Designing a minibinder against a DUF559 domain-containing protein

The target is a DUF559 domain-containing protein from Microbacteriaceae. Its binding site is mostly helical, with a hydrophobic patch bordered by polar and charged residues.

Target sequence: MLLDGRAESRPESQVRVALVLAGITGLEANVEIRDEAGAFLGRVDLCIARARVVIEYHGDYHRSEPGQWRRDVARARRLRAAGWIVIDLTGDDLADLASVVAQVRSALHH

Starting binder sequence, 92 residues: RIRELRRLYERDPERFRRRLRRALREEIEESEEEEFGEESDEIIYYYRDDLFRALASMSFRELRSLLEIARRHNPKASRVIENAFERLLRQQ

In silico complex, binder last:
Amino acid sequence: MLLDGRAESRPESQVRVALVLAGITGLEANVEIRDEAGAFLGRVDLCIARARVVIEYHGDYHRSEPGQWRRDVARARRLRAAGWIVIDLTGDDLADLASVVAQVRSALHH
Amino acid sequence: RIRELRRLYERDPERFRRRLRRALREEIEESEEEEFGEESDEIIYYYRDDLFRALASMSFRELRSLLEIARRHNPKASRVIENAFERLLRQQ
Repeated sequence: MLLDGRAESRPESQVRVALVLAGITGLEANVEIRDEAGAFLGRVDLCIARARVVIEYHGDYHRSEPGQWRRDVARARRLRAAGWIVIDLTGDDLADLASVVAQVRSALHH
Repeated sequence: RIRELRRLYERDPERFRRRLRRALREEIEESEEEEFGEESDEIIYYYRDDLFRALASMSFRELRSLLEIARRHNPKASRVIENAFERLLRQQ
């Protein structure tokens, strides 16, 4: 199942609703991305596969998940090396969703 | 009004979020009774779980930002959200 049984984060829901309300189509959530050979690149919060755009939300890292920061960086690196545009969002972006919509639209124009 | 809503939020953010979610749920249910969704109603209707999940943790600034997106791009969804605000204010 593309959507597993874990609860999606509330910031992801804020971003998804904003993008959908803005008329952006093709949005998929909680998706595994693989290269042409089938090698796993990462599981991402949101993507628009036809445009190879990934949207990731990065929460507060001072909570105690050692290595989360490194895993996020490594995933973004793998995705970019495979030709994906990675849009990285943080909490400040949630208070300026118009900027998020603009970033996604800019990525879609490529 | 936005100033009145901000004041309610600042007084008790968790209570504000609960009341807003209830008001929005009631407004969506009334809209379903009046007509089956068109394009903008369909978005709120089909994504209501995402909206409720988002509302569980939104700050007032985040809420305003989402409303601005709806006002610009989806007037029918904006109307549903605005009606929920009126319902919340009437209850106070």

The binder's helix 3 lies along target R10, S13, Q14, R16 and V20, near E8. Its helix 4 covers target V17, A18, L21 and A22 and the stretch from L94 to A98. All structures here are computer models, and every effect on binding is predicted from them rather than measured. Each variant mutates the baseline, meaning the best binder so far, and is compared with it.

Q: Does R53N+R61L damage the interface?

A: No, binding is predicted to hold, and the baseline stays. Binder R53 forms a salt bridge with target E8 and a hydrogen bond with S13, whereas the shorter asparagine hardly reaches either. Leucine at 61 gives up arginine's contact with target A95. Neither arginine seems essential here.

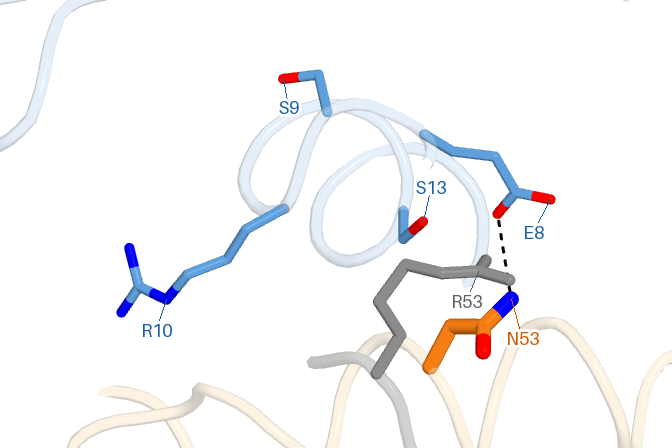
R53N, with the old side chain in gray, the new one in orange, and target E8, R10 and S13 in blue. The close-ups each come from a single predicted structure, whose polar contacts are dashed; only those that persist from model to model count as bonds in the text.

Q: Would E62P be preferred over the baseline?

A: No, the baseline is predicted to bind better. Binder E62 hydrogen-bonds to target Q14 and rests against L94 and A95. Proline only grazes this area, and the salt bridge from binder R53 to target E8 also disappears. Proline cannot replace the hydrogen bond and may distort helix 4.

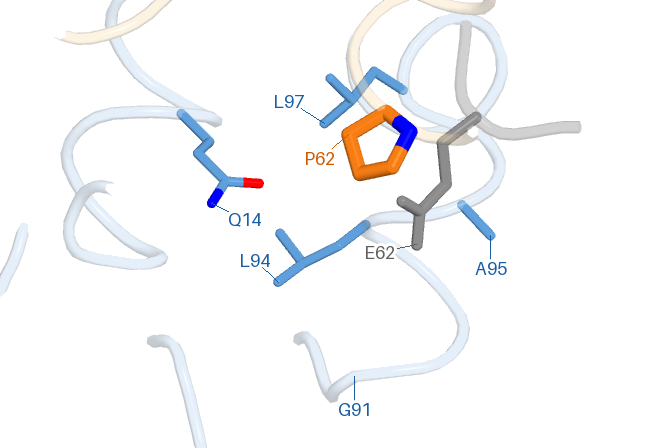
E62P beside target Q14, L94, A95 and L97.

Q: Does D50E leave binding intact?

A: Yes, predicted binding is essentially untouched, and the mutation is not kept. Glutamate preserves the salt bridge to target R16, avoids aspartate's closeness to the like-charged E8, hydrogen-bonds to S13 and reaches V17. These contacts look favorable and do not explain the lack of a gain.

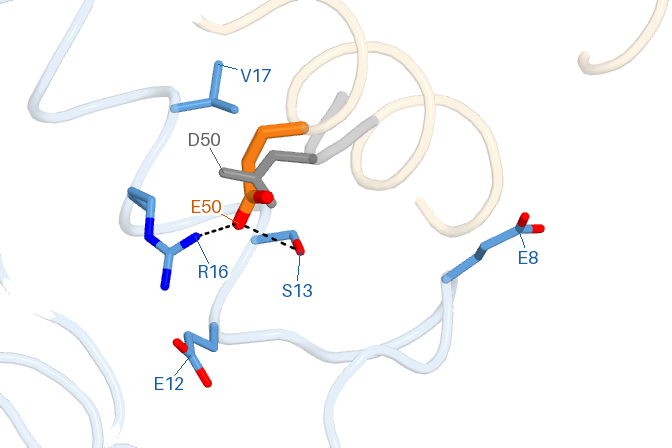
D50E with target E8, S13, R16 and V17.

Q: If M58Y were made, would binding suffer?

A: Yes, binding is expected to suffer. Binder M58, in the loop between helices 3 and 4, leans on target Q14. Tyrosine keeps that contact and adds a hydrogen bond to the Q14 backbone, but binder S57, R61 and E62 lose their packing against target R10, A95 and L94, respectively. Accommodating the ring may displace these neighbors.

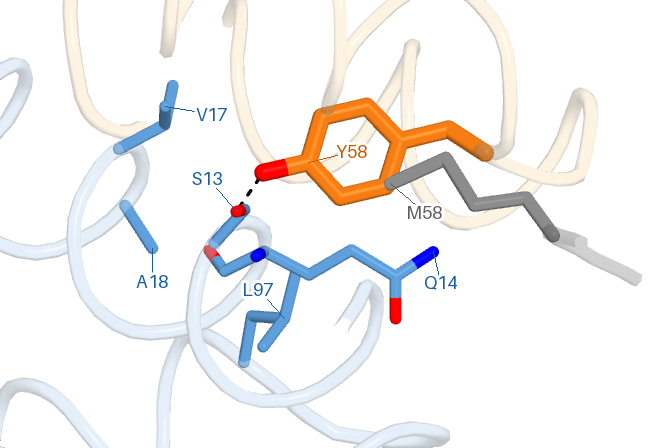
M58Y near target Q14, V17 and L97.

Q: Does A54V harm the interface with the target?

A: Yes, predicted binding suffers greatly. Binder A54, on helix 3, sits against target S13 and Q14. Valine also reaches V17, but the binder shifts, making new contacts at target R105 and the V20 backbone while its Y47, S57 and R61 lose theirs. The branched side chain probably needs more room than this spot offers.

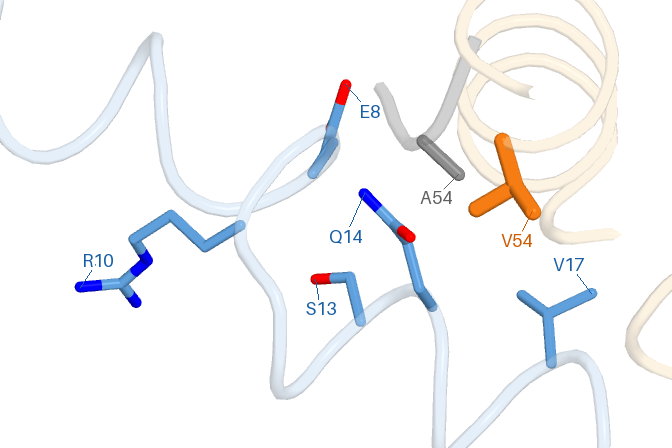
A54V facing target S13, Q14 and V17.

Q: Would E62Q be favored over the baseline for engaging the target?

A: Yes, it is predicted to bind better and becomes the baseline. Glutamine keeps the hydrogen bond to target Q14 and the contact with A95, and now hydrogen-bonds to the L94 backbone. Unlike charged glutamate, its amide can donate to a backbone carbonyl, which plausibly explains the gain. Binder S57 and S65 also gain hydrogen bonds, to target Q14 and the A98 backbone, though some nearby packing is lost.

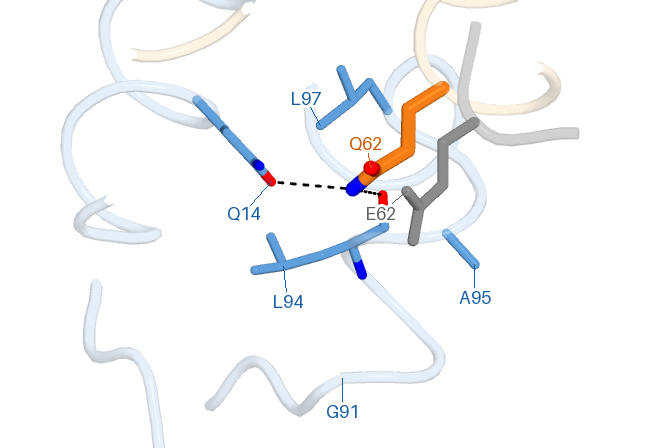
E62Q among target Q14, L94 and A95.

Q: Does S65N preserve binding?

A: Yes, modelled binding is about the same, so serine stays. On helix 4, binder S65 hydrogen-bonds to the backbone of target L97 and A98, while asparagine keeps only the L97 bond. Binder L66 and I69 lose some packing as helix 3 gains contacts, and these changes may cancel.

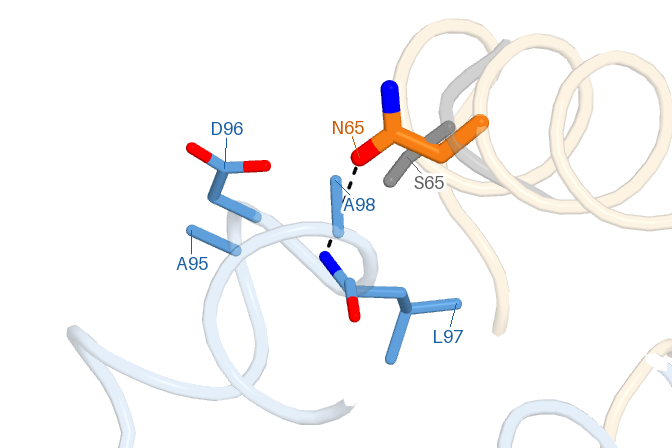
S65N alongside target D96, L97 and A98.

Q: If D50L+H73N were made, would binding suffer?

A: No, binding is predicted to improve, and both mutations join the baseline. Leucine at 50 trades the salt bridge with target R16 for packing against S13, R16 and V17, and binder L51 now meets V17 too. Asparagine at 73, like histidine, touches target A22 and hydrogen-bonds to R105. Broader nonpolar contact is a plausible reason, but neither mutation is tested alone, so the credit belongs to the pair.

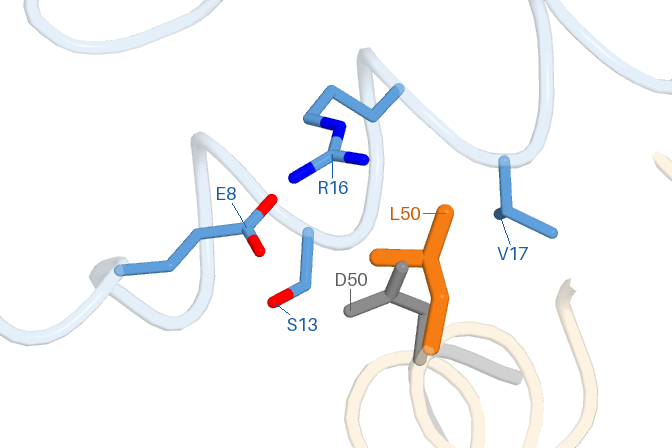
D50L with target E8, S13, R16 and V17.

Q: Does Y47M+I69V damage the interface?

A: Yes, predicted binding weakens. Methionine at 47, on helix 3, still touches target V20, as tyrosine does. On helix 4, valine at 69 keeps isoleucine's contacts with target L21, A22, A98 and V101 but falls short of L97, which binder L66 picks up. Both side chains shrink, and this variant alone cannot show which change is costly.

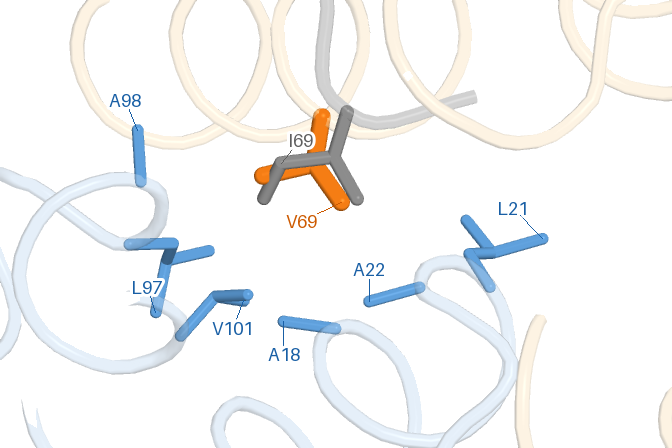
I69V amid target L21, A22, L97, A98 and V101.

Q: Would R61W+L66M be preferred over the baseline?

A: No, the baseline is predicted to bind far better. Binder R61 hydrogen-bonds to the backbone of target A95, while tryptophan finds no lasting contact. Methionine at 66 retains leucine's contacts with target V17, A18 and L21 and adds L97. Meanwhile binder R53 loses its salt bridge to target E8, and binder A54 leaves target Q14. These helix 4 mutations may therefore unsettle helix 3, though their effects cannot be separated.

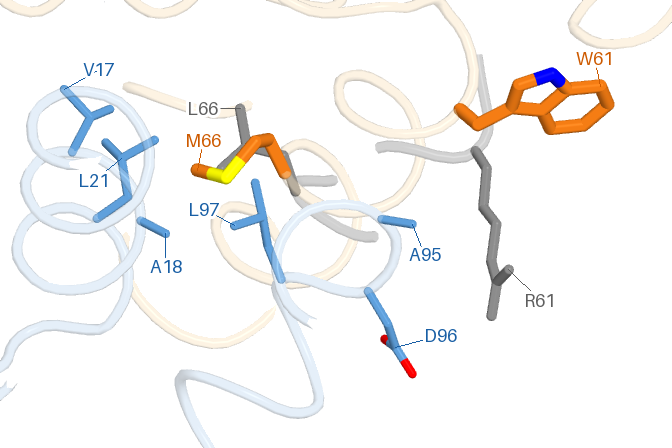
R61W+L66M with target V17, A18, L21, A95 and L97.

Q: Does M58F leave binding intact?

A: No, it severely impairs predicted binding. Phenylalanine extends the loop's contact from target Q14 to V17 and L97, but binder L50, L51 and A54 lose their hold on target S13, V17 and Q14, respectively. As with tyrosine, a rigid ring seems to fit at its neighbors' expense, where flexible methionine can adapt.

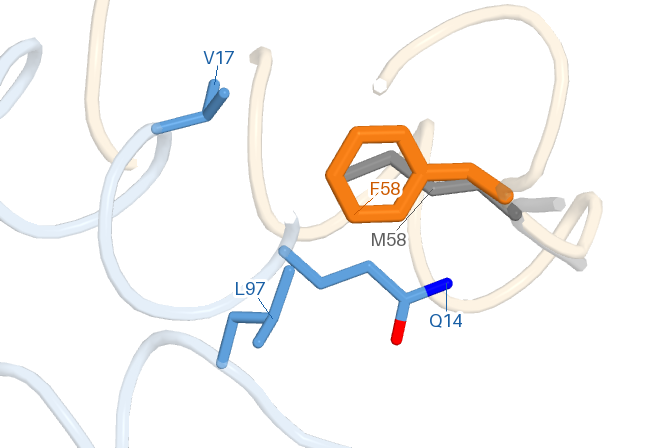
M58F beside target Q14, V17 and L97.

Q: If I69V+I81F were made, would binding weaken?

A: No, it is expected to hold steady, and the baseline is unchanged. Valine again loses target L97. On helix 5, phenylalanine at 81 settles against target L21, which isoleucine only brushes, and binder S65 gains contacts with target D96 and L97. Either valine costs little or the added contacts compensate for it.

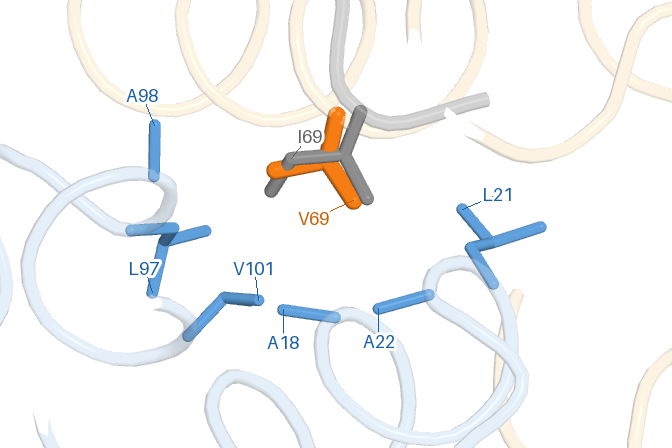
I69V with target A18, L21, A22, L97, A98 and V101.

Q: Is A54F damaging to the interface?

A: Yes, predicted binding falls sharply. Phenylalanine touches target S13, Q14 and V17, just as alanine does in this baseline. However, binder L50 comes away from target S13 and R16, and binder Y47 moves from target V20 to L21. Together with A54V, this suggests that helix 3 needs a very small residue here to lie close to the target.

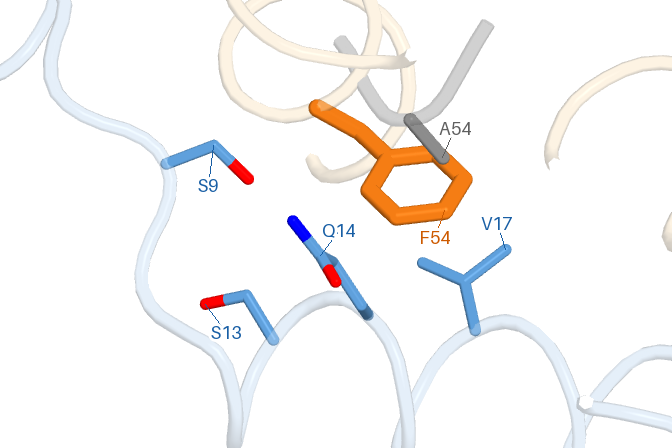
A54F facing target S13, Q14 and V17.

Q: Would Y47M alone be preferred over the baseline?

A: No, the baseline is expected to bind better. Methionine contacts target L21 in place of V20, and binder A54 loses touch with target Q14. Tyrosine's broad ring may seat helix 3 better, whichever residue methionine reaches. This mutation could thus account for the earlier result with Y47M+I69V.

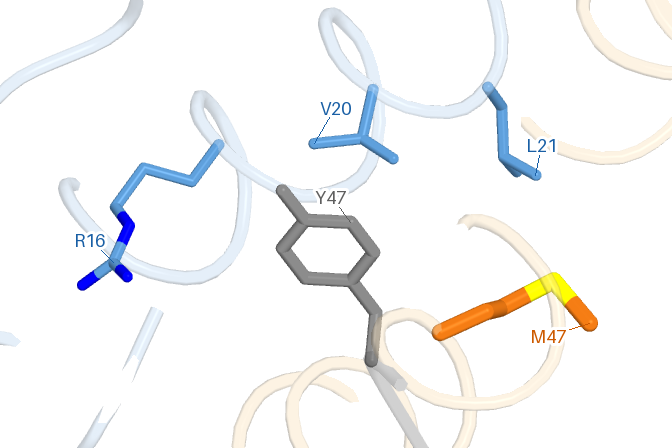
Y47M near target R16, V20 and L21.

Q: Does L51I+Q62N leave binding intact?

A: No, it impairs modelled binding. Isoleucine at 51 still touches target V17. Asparagine at 62 hydrogen-bonds to the backbone of target L94 and L97 but loses Q14 and A95. The binder shifts, with its Y47 leaving target V20 and its L50 leaving target R16 and V17. The shorter amide may be unable to span target Q14 and L94, although isoleucine's different branching could also contribute.

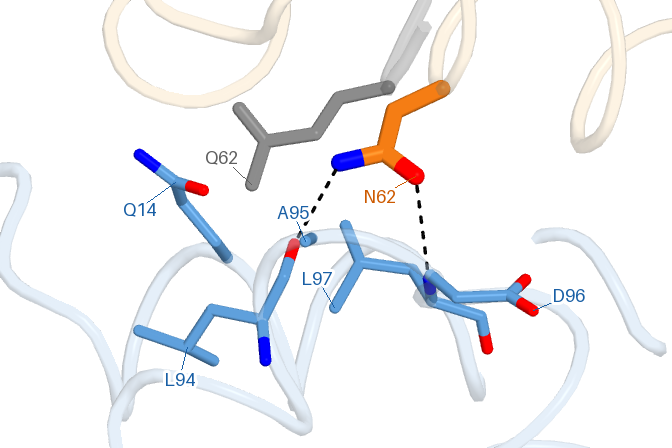
Q62N among target Q14, L94, A95 and L97.

Q: If N73S were made, would binding suffer?

A: No, it is predicted to hold steady, and asparagine stays. Serine reproduces both the contact with target A22 and the hydrogen bond to R105. Histidine can make these too, so this helix 4 position appears to accept polar side chains of different sizes.

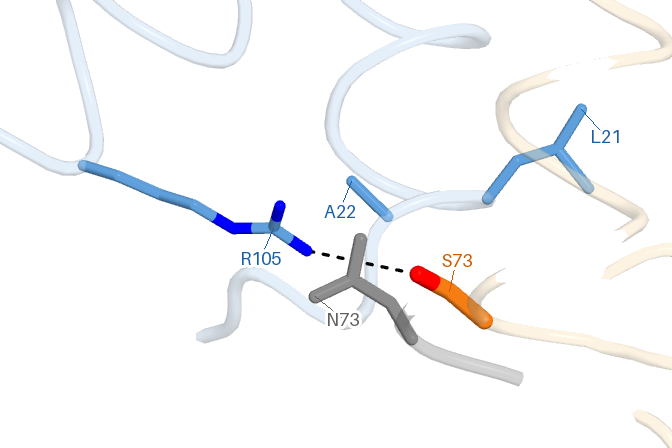
N73S beside target L21, A22 and R105.

The best design overall carries D50L+E62Q+H73N. It is predicted to bind far better than the starting binder, and its interface is modelled with confidence.

Final binder sequence: RIRELRRLYERDPERFRRRLRRALREEIEESEEEEFGEESDEIIYYYRDLLFRALASMSFRQLRSLLEIARRNNPKASRVIENAFERLLRQQ

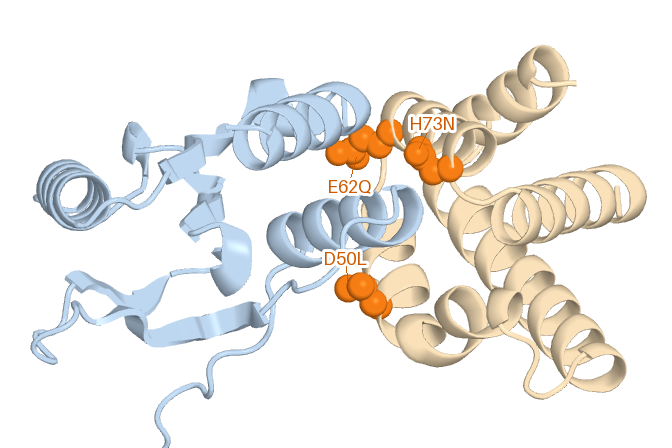
The final complex, with the target in pale blue, the binder in pale orange, and the side chains changed by D50L+E62Q+H73N as orange spheres.

The predictions favor a binder that covers this target's hydrophobic patch closely. On helix 3, that means I43 and aromatic Y47 against target V20, leucines at 50 and 51 against target V17, and a small alanine at 54 against target S13, Q14 and V17. The support for L50 comes only in combination with N73. Flexible methionine suits loop position 58, while on helix 4, aliphatic L66 and I69 together cover target V17, A18, L21, A22, L97, A98 and V101.

Around the patch, the predictions favor neutral hydrogen-bonding side chains, most clearly glutamine at binder position 62, which links target Q14 to the L94 backbone. Serine or asparagine serves at binder positions 65 and 73. The changes to avoid, by these predictions, are extra bulk at 54, aromatic rings at 58, proline at 62, methionine at 47, and the pairs R61W+L66M and L51I+Q62N. A larger side chain's new contacts appear to be worth little here when its neighbors lose theirs.